User: I have a 71-residue minibinder designed against a VapC family toxin, from a type II toxin-antitoxin system of the Rhizobium/Agrobacterium group.

Target: MEDVGRIYIDTNIFIAGFETRSDLAERIAMLFSSALIQTPPRFVTSELTLAELLVRPYRNHDAVLIDLYYSLISSSPWLEVWSVTREVLSAAASRRAGDSSRKLPDAVHIATAGLAGCSHLLSADKGIGPAQGESLPFSRLQPDRQTIEKLIESLGR

Starting design: MTVAERIIETLRKVPKSERDQVALQILVIEYGRNPGILVDVFEHLDLDDFSDETRAIIERALAEARRRKRQ

Predicted starting complex, target first:
């Protein structure tokens, strides 16, 4: 997978990586760890992602996980976290105007990935794929073992 | 007990089958916040206890963390 640039990480990937103990979680952790020294950061997400991640820990009164997510979803050498700016919101609205079935949170993630110049978006959510007739500036990838292993190989170049 | 010593103790208590995952998660969490802790932690562990893939990632992160610590 030689054309991998920056990778947008959706909320469900963080959940799979940090809220489960599985082979997939290990592969996700290995993926994130494989590009810790990239400049600019290889991985991109949104402040919206933090809001989505915090719902379950707040509901469950899980203070440790709350603190972890605040620390994790912060711009750093390995992860760039975008604010939900008026530019992002305008781009999200434009995409929703072309597809009335697209939910606002998904449109924000798509708009953020596009504006950040991501080549790929990693998500288990099929709703983040292109609507009929829509062109996305990135390829959506599902988080299965083979796909993540190919990403790791591409980032090791 | 230092933060690094607590992390080392935690990694040693984790079942061996889960140590790679936990070590990689610590790398992700601490690399951006406090890379010096990574050096302190992983210098005191036997890296042969990790898979070859995980060890390679740890060693790369430590090399960069050591470079930043000297600056």
């Amino acid at each position: 997978m030689e054309d991998v640039g920056r990778i947008y990480i959706d909320t469900n990937i963080f959940i799979a990586g940090f809220e489960t103990r599985s082979d997939l979680a290990e592969r996700i952790a290995m993926l994130f760890s494989s590009a810790l020294i990239q400049t600019p950061p290889r991985f991109v997400t949104s402040e919206l992602t933090l809001a989505e991640l915090l719902v379950r820990p707040y509901r469950n009164h899980d203070a440790v996980l709350i603190d972890l997510y605040y620390s994790l979803i912060s711009s750093s050498p390995w992860l760039e976290v975008w604010s939900v700016t008026r530019e992002v919101l305008s781009a999200a609205a434009s995409r929703r105007a072309g597809d009335s079935s697209r939910k606002l949170p998904d449109a924000v993630h798509i708009a953020t990935a596009g504006l950040a110049g991501c080549s790929h978006l990693l998500s288990a959510d099929k709703g983040i794929g292109p609507a009929q007739g829509e062109s996305l500036p990135f390829s959506r990838l599902q988080p299965d073992r083979q796909t993540i292993e190919k990403l790791i190989e591409s980032l090791g170049r | 007990m230092t933060v690094a010593e607590r992390i080392i103790e935690t990694l040693r208590k984790v079942p061996k089958s889960e140590r790679d995952q936990v070590a990689l998660q610590i790398l992700v969490i601490e690399y951006g916040r406090n890379p010096g802790i990574l050096v302190d932690v992983f210098e005191h562990l036997d890296l042969d206890d990790f898979s070859d893939e995980t060890r390679a990632i740890i060693e790369r992160a430590l090399a960069e963390a050591r470079r930043r610590k000297r600056q």

How does it sit?

Model: The model cannot place it on the target with any confidence. Every structure here, and every shift in binding, is a computational prediction that no measurement has confirmed.

User: What does E64A do, in the binder's fourth helix?

Model: It comes out about level in the prediction. Trimming the glutamate to a methyl group leaves the binder without a reliable pose, so the starting sequence remains the working design.

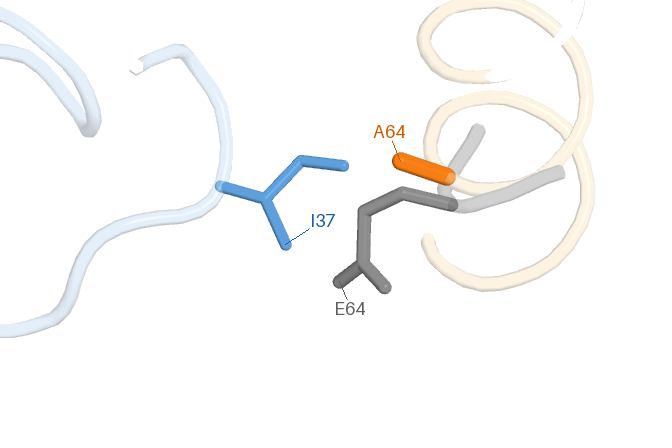
E64A near target I37, with the old side chain in gray, the new one in orange and target residues in blue. The close-ups each come from a single predicted structure, whose polar contacts are dashed; the description keeps to bonds found in a majority of the models.

User: And D20F/L24I/Y31K, all in the second helix?

Model: This mutant falls behind in the prediction and is dropped. It swaps an acid for a ring, moves a side-chain branch closer to the backbone and adds a positive charge. With the pose still unsettled, no contacts can explain the loss.

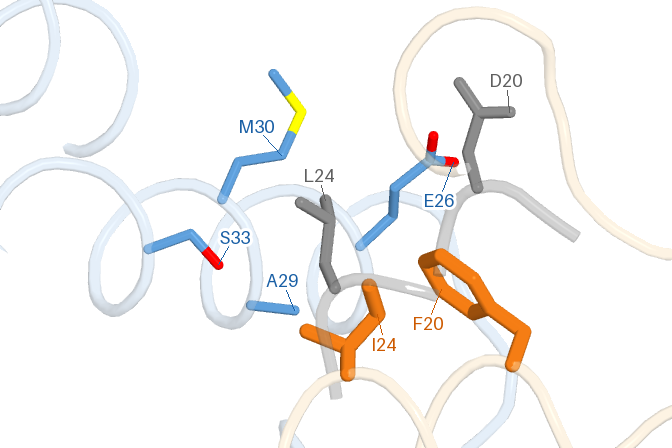
L24I and D20F with target E26, A29, M30 and S33.

User: What about Y31S alone?

Model: It comes out far ahead in the prediction and becomes the working design. The binder now has a defined pose, with its second and fourth helices against the target and its S31 touching target L36. A serine contributes little surface, so the likelier benefit is that removing the bulky tyrosine lets the helix settle.

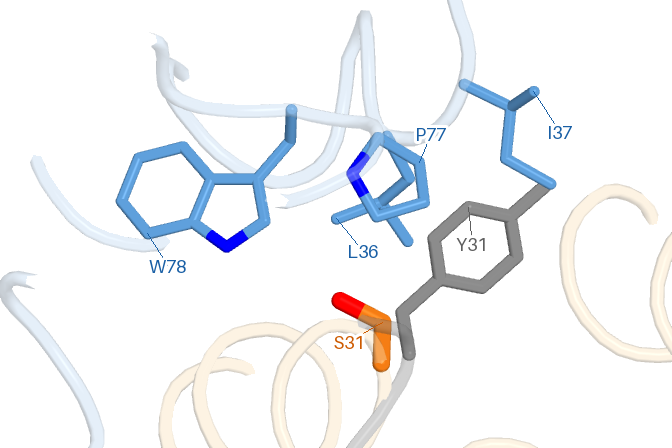
Y31S with target L36, I37, P77 and W78.

User: How does V14L/S31R/E64D fare?

Model: Far behind in the prediction, so it is set aside. The binder adopts a different pose. Position 31 leaves target L36 to form a salt bridge with target D62 and rest on target V64, while position 64 also moves to that valine from target I37. Loop position 14 loses its faint touch on target R21. The long arginine may not fit where serine did, though the three substitutions cannot be separated.

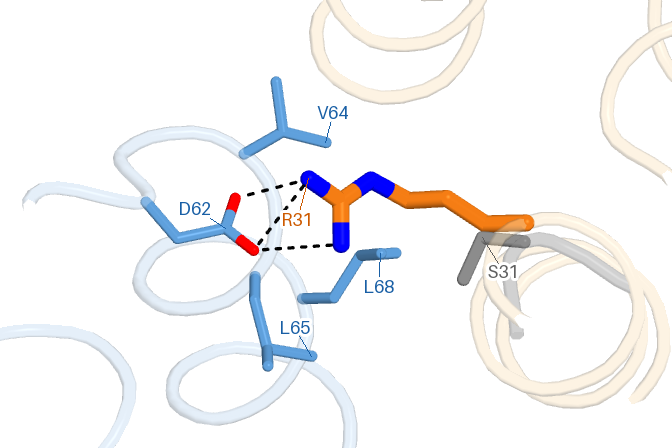
S31R with target D62, V64, L65 and L68, the old binder overlaid on the new pose.

User: What happens with L24F/L27M/A61T?

Model: The prediction puts it far behind, and the working design stands. Binder L24 lies on target A29 and M30, and phenylalanine extends this to E26 and S33, with a backbone hydrogen bond to the latter. Binder M27 and T61 both press on target L36, which their predecessors only graze. Binder V28, however, loses target S33. Crowding is possible, but the contacts do not clearly explain so large a drop.

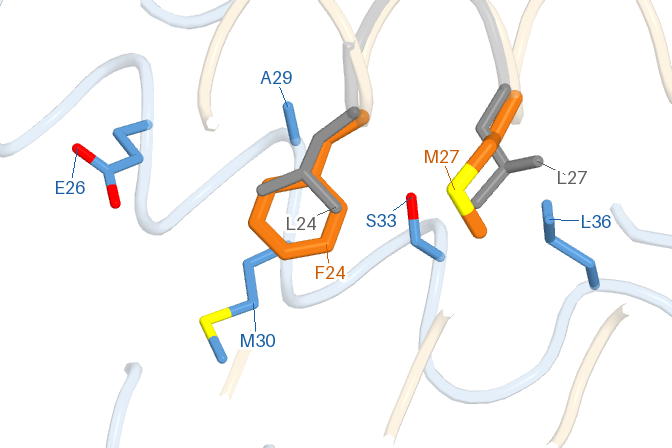
L24F and L27M with target E26, A29, M30, S33 and L36.

User: And Q21Y, in the second helix?

Model: It comes out behind in the prediction and is not kept. Both side chains lie against target R21, A25 and E26. Glutamine hydrogen-bonds to the target backbone at T20 and S22, and tyrosine at G17 and T20. Binder V28 also loses target F18, so in this setting the ring may disturb neighboring packing.

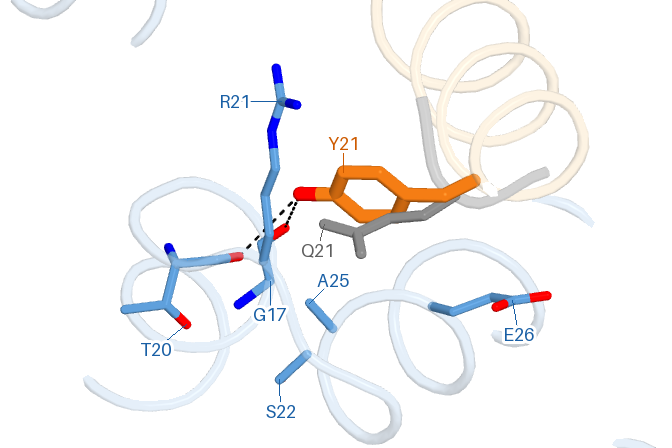
Q21Y with target G17, T20, R21, S22, A25 and E26.

User: What does V28L give?

Model: A mutant that is ahead in the prediction, and the new working design. Position 28 sits in a largely hydrophobic pocket. Leucine retains valine's packing on target F32, S33 and W78 and its backbone hydrogen bond to W78, but exchanges target F18 for A29. Binder I29 also loses F18. Leucine's longer reach and greater ease in a helix may account for the gain.

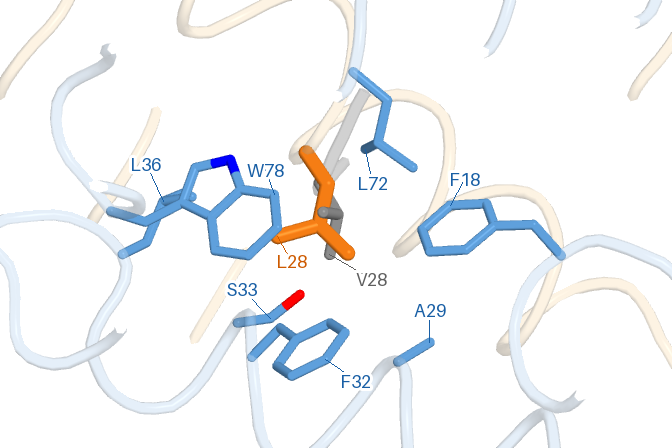
V28L with target F18, A29, F32, S33, L36, L72 and W78.

User: What about E64D by itself?

Model: The prediction is essentially unchanged, so E64 stays. Either acid rests against target I37, whose hydrocarbon side chain offers nothing to a charge.

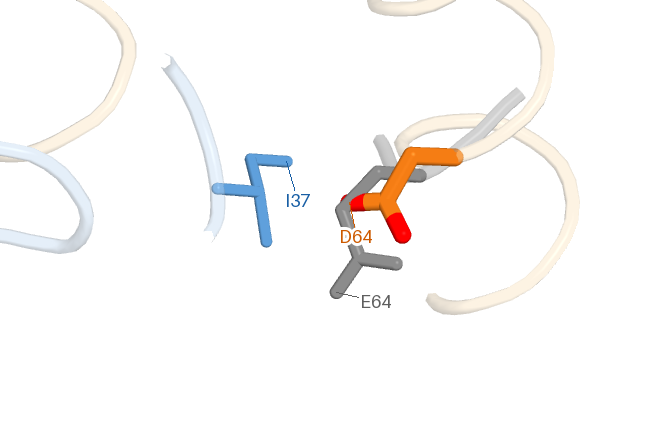
E64D with target I37.

User: How about L24Y/E53V/E64W?

Model: That comes out ahead in the prediction, and all three are carried forward. Binder Y24 spreads from target A29 and M30 onto E26 and S33. Binder W64 covers target P77 as well as I37, a nonpolar surface suited to a broad ring. Position 53, in the fourth helix, keeps target M30 but gives up a salt bridge with target R27.

Elsewhere, binder L28 gains target F18, while binder E18 and I57 lose packing on target R21 and M30, respectively. The added aromatic surface plausibly helps, but no single substitution can take the credit.

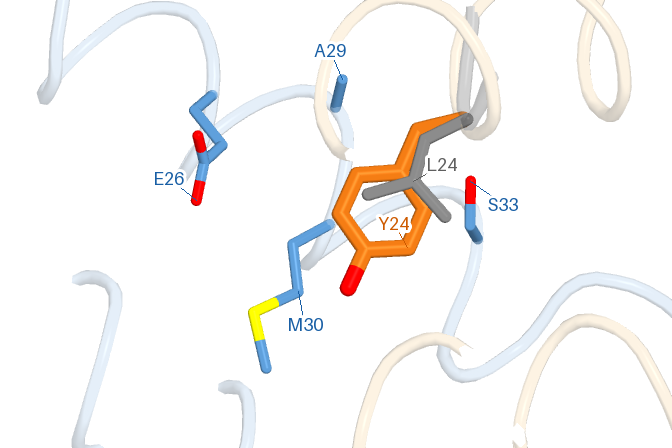
L24Y with target E26, A29, M30 and S33.

User: What comes of E18K/L28I/I57M?

Model: It lands far behind in the prediction and is discarded. No dependable pose remains. Binder E18 normally forms a salt bridge with target R21, which would repel a lysine. The other substitutions reshape the pocket residue and the side chain resting on target S33 and S34. Any of them could contribute.

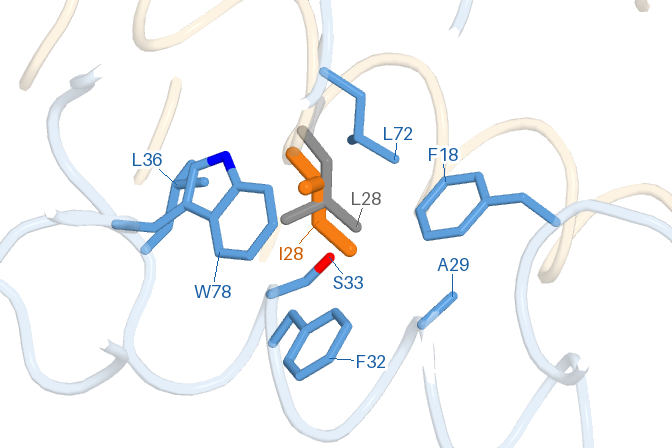
L28I with target F18, A29, F32, S33, L36, L72 and W78, the mutant overlaid on the earlier pose.

User: And Y24R?

Model: Far behind in the prediction, so tyrosine stays. Arginine forms a salt bridge with target E26 and still lies on A29, M30 and S33. Binder L27 gains target L36, and binder D20 is no longer close to the like charge of E26. But binder Q21 loses both its hydrogen bond to the target's T20 backbone and its packing on A25. The charge pair apparently cannot make up for the flat ring and those neighboring contacts.

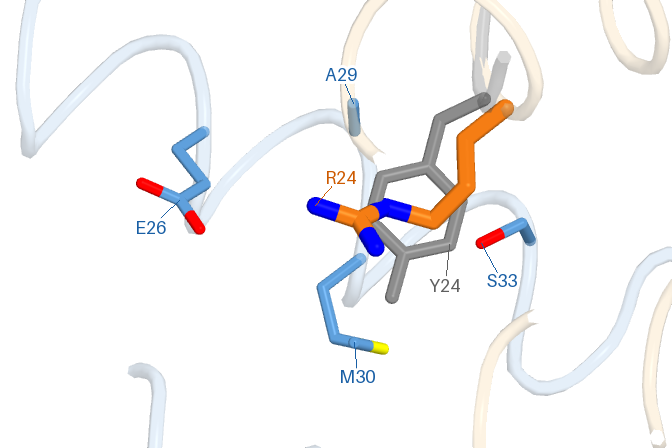
Y24R with target E26, A29, M30 and S33.

User: What does V14D/L28R/I29Q do?

Model: In the prediction it drops far behind, and it is not adopted. The model can no longer place the binder. Binder V14 only brushes target R21, but L28 fills the aromatic pocket and I29 lies on target L68. Burying a charge and an amide at those two positions is the likely cost, though neither is tested alone here.

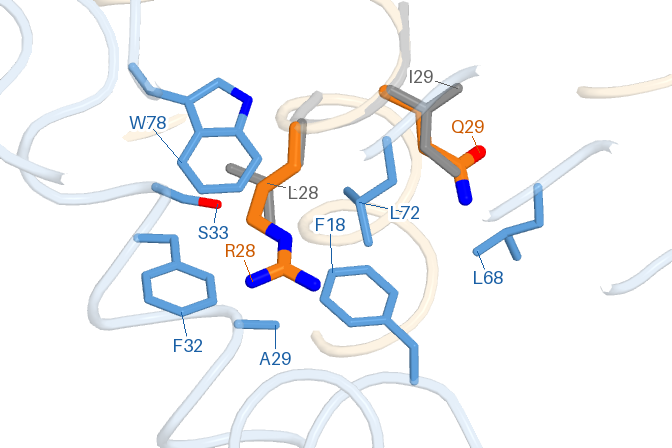
L28R and I29Q with target F18, A29, F32, S33, L68, L72 and W78, the mutant overlaid on the earlier pose.

User: And D20N/L28I/I29M?

Model: This mutant comes out far behind in the prediction, leaving the working design as it is. Binder N20 replaces a like-charge approach to target E26 with a hydrogen bond and packing. Binder I28 keeps the pocket contacts except target S33, and M29 shifts from target L68 to S71 and L72. Binder E18 and I57 regain packing on target R21 and M30.

These contacts do not explain the loss. Both mutants containing L28I do poorly, which casts suspicion on isoleucine's shape without isolating it.

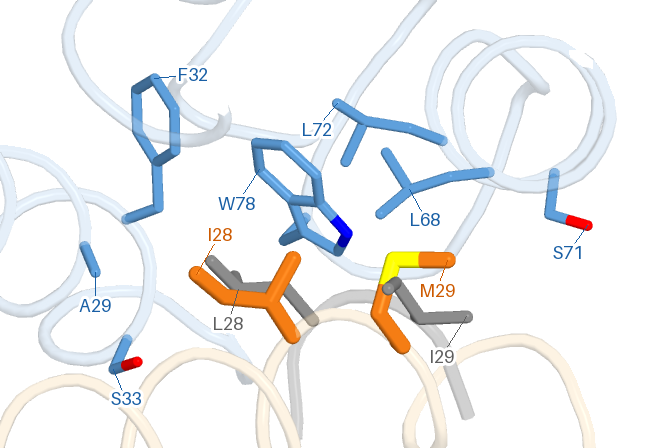
L28I and I29M with target A29, F32, S33, L68, S71, L72 and W78.

User: What about Q21Y/D52P/V53E?

Model: It moves ahead in the prediction and becomes the working design. Binder Y21 hydrogen-bonds to the target backbone at G17 instead of T20, and adds target A29 to its packing on R21, A25 and E26. Position 53 returns to glutamate, still on target M30. Position 52 has no lasting target contact either way, though proline could stiffen that end of the fourth helix.

Binder L27 gains target L36 and binder I29 gains target S71 and L72, while binder L28 loses target S33. Since Q21Y alone falls behind in the earlier setting, either its effect depends on its neighbors or the other substitutions supply the gain.

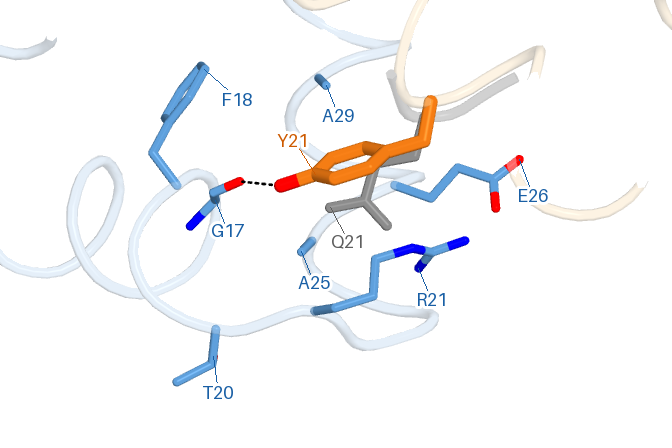
Q21Y with target G17, F18, T20, R21, A25, E26 and A29.

User: What is the effect of L28E?

Model: The mutant is far behind in the prediction, and leucine is retained. This one substitution is enough to leave the pose undefined. Leucine nestles among target F18, A29, F32 and W78, where a carboxylate would presumably shed its water without finding a compensating charge.

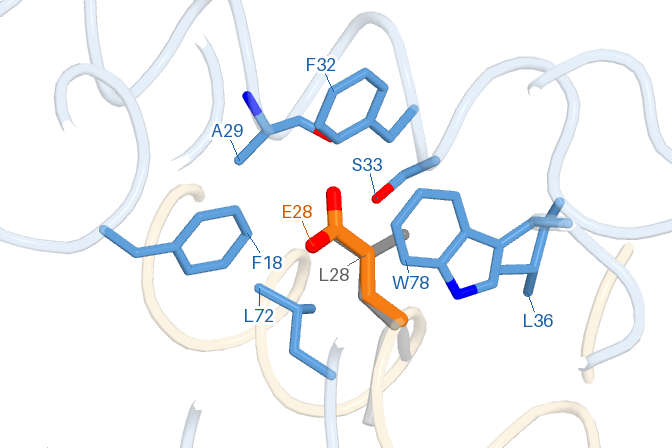
L28E with target F18, A29, F32, S33, L36, L72 and W78, the mutant overlaid on the earlier pose.

User: And Y21N/I57Q/W64G?

Model: It comes out behind in the prediction and is passed over. The pose changes, with binder position 21 leaving target G17, R21, A25, E26 and A29 for P77. Positions 57 and 64 give up target S33 and S34, and I37 and P77, respectively, and find no steady partners. Removing so much nonpolar surface from both helices probably loosens the original arrangement.

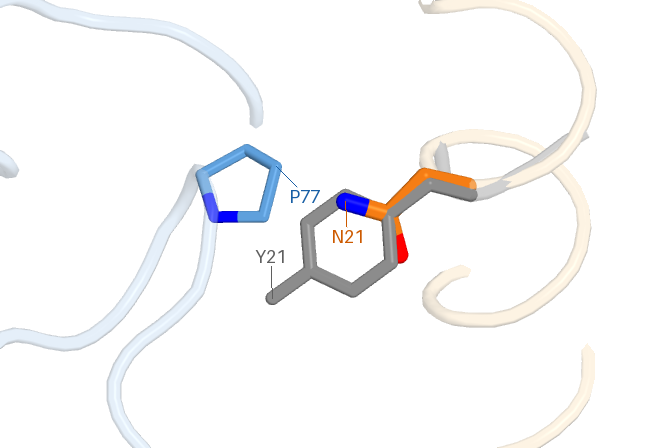
Y21N with target P77, the old binder overlaid on the new pose.

User: How does Y21Q/Y24L/L28K do?

Model: The prediction leaves it far behind, so nothing is carried forward. There is no trustworthy pose. Both tyrosines lying along the target helix around E26 and A29 revert to their starting residues, and a charge enters the pocket. Earlier designs hold a pose with Q21 and L24, making the lysine the main suspect.

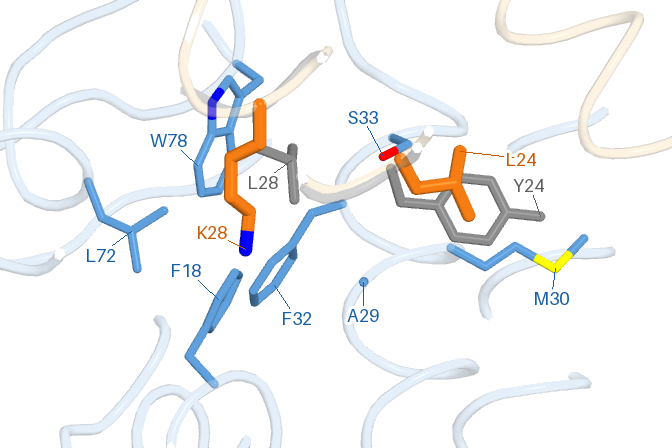
L28K and Y24L with target F18, A29, M30, F32, S33, L72 and W78, the mutant overlaid on the earlier pose.

User: What about W64D?

Model: It falls far behind in the prediction, and tryptophan stays. Aspartate touches target I37 but no longer reaches P77. Binder I29 also loses target L68 and S71, and binder I57 loses target S34. Whereas exchanging one acid for another here makes little difference, removing the ring seems to cost support for both helices.

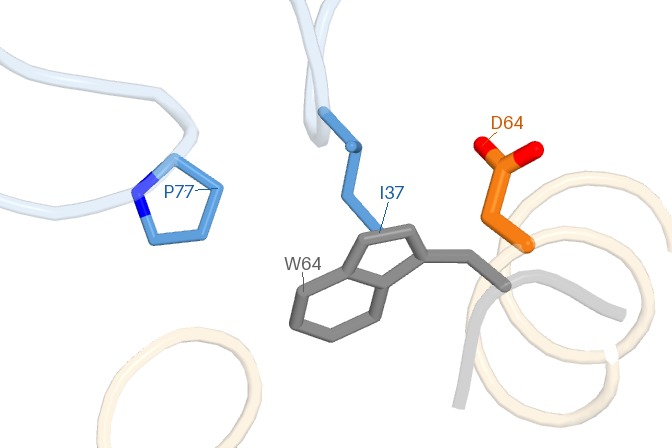
W64D with target I37 and P77.

User: And S31N?

Model: This one comes out far behind in the prediction, so serine is kept. Both residues touch target L36 and P77. With asparagine, binder R33 gains packing on target S71 and a hydrogen bond to its backbone, but binder I29 loses target S71 and L72. Even a modestly larger side chain may nudge the helix in this tight spot.

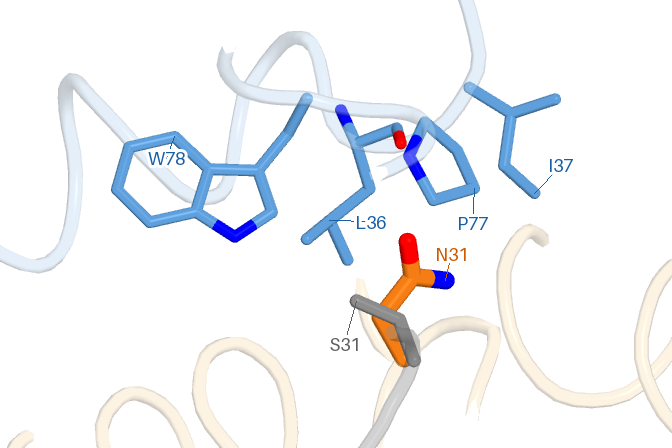
S31N with target L36, I37, P77 and W78.

User: Which design is best overall?

Model: The one carrying Q21Y/L24Y/V28L/Y31S/D52P/E64W. It is far ahead of the start in the prediction, and its modelled interface is confident.

Final design: MTVAERIIETLRKVPKSERDYVAYQILLIESGRNPGILVDVFEHLDLDDFSPETRAIIERALAWARRRKRQ

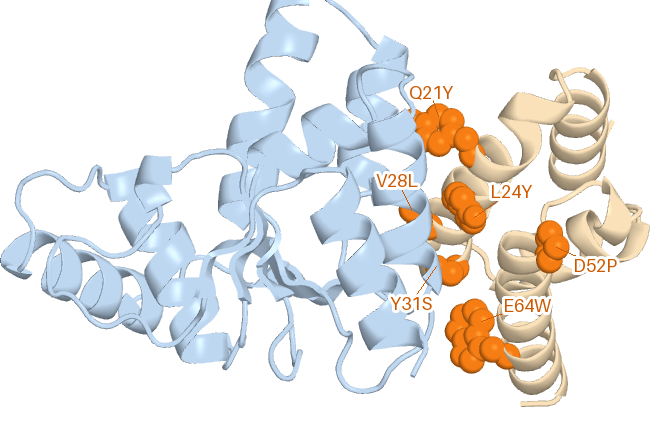
The final complex, with the target in pale blue, the binder in pale orange and side chains that differ from the start as orange spheres.

User: So what does this target want from a binder?

Model: The predictions favor a mostly nonpolar face on the second helix. At its center are a leucine at binder position 28, among target F18, A29, F32 and W78, and a small serine at 31, beside target L36 and P77. Binder L27 and I29 extend that packing to target L36 and to L68, S71 and L72, respectively. Tyrosine is preferred to arginine at 24, over target A29 and M30, while the case for tyrosine at 21 depends on context.

On the fourth helix, they favor tryptophan over aspartate at 64, covering target I37 and P77, with binder I57 and E53 resting on the target helix from M30 to S34. At the edges, binder E18 pairs with target R21 and binder R33 hydrogen-bonds to target S71, though neither is tested alone.

The predictions argue against charge at 28, the larger side chains tried at 31, and giving up the rings at 24 or 64. A new salt bridge or hydrogen bond is no assurance of better predicted binding when the surrounding packing suffers.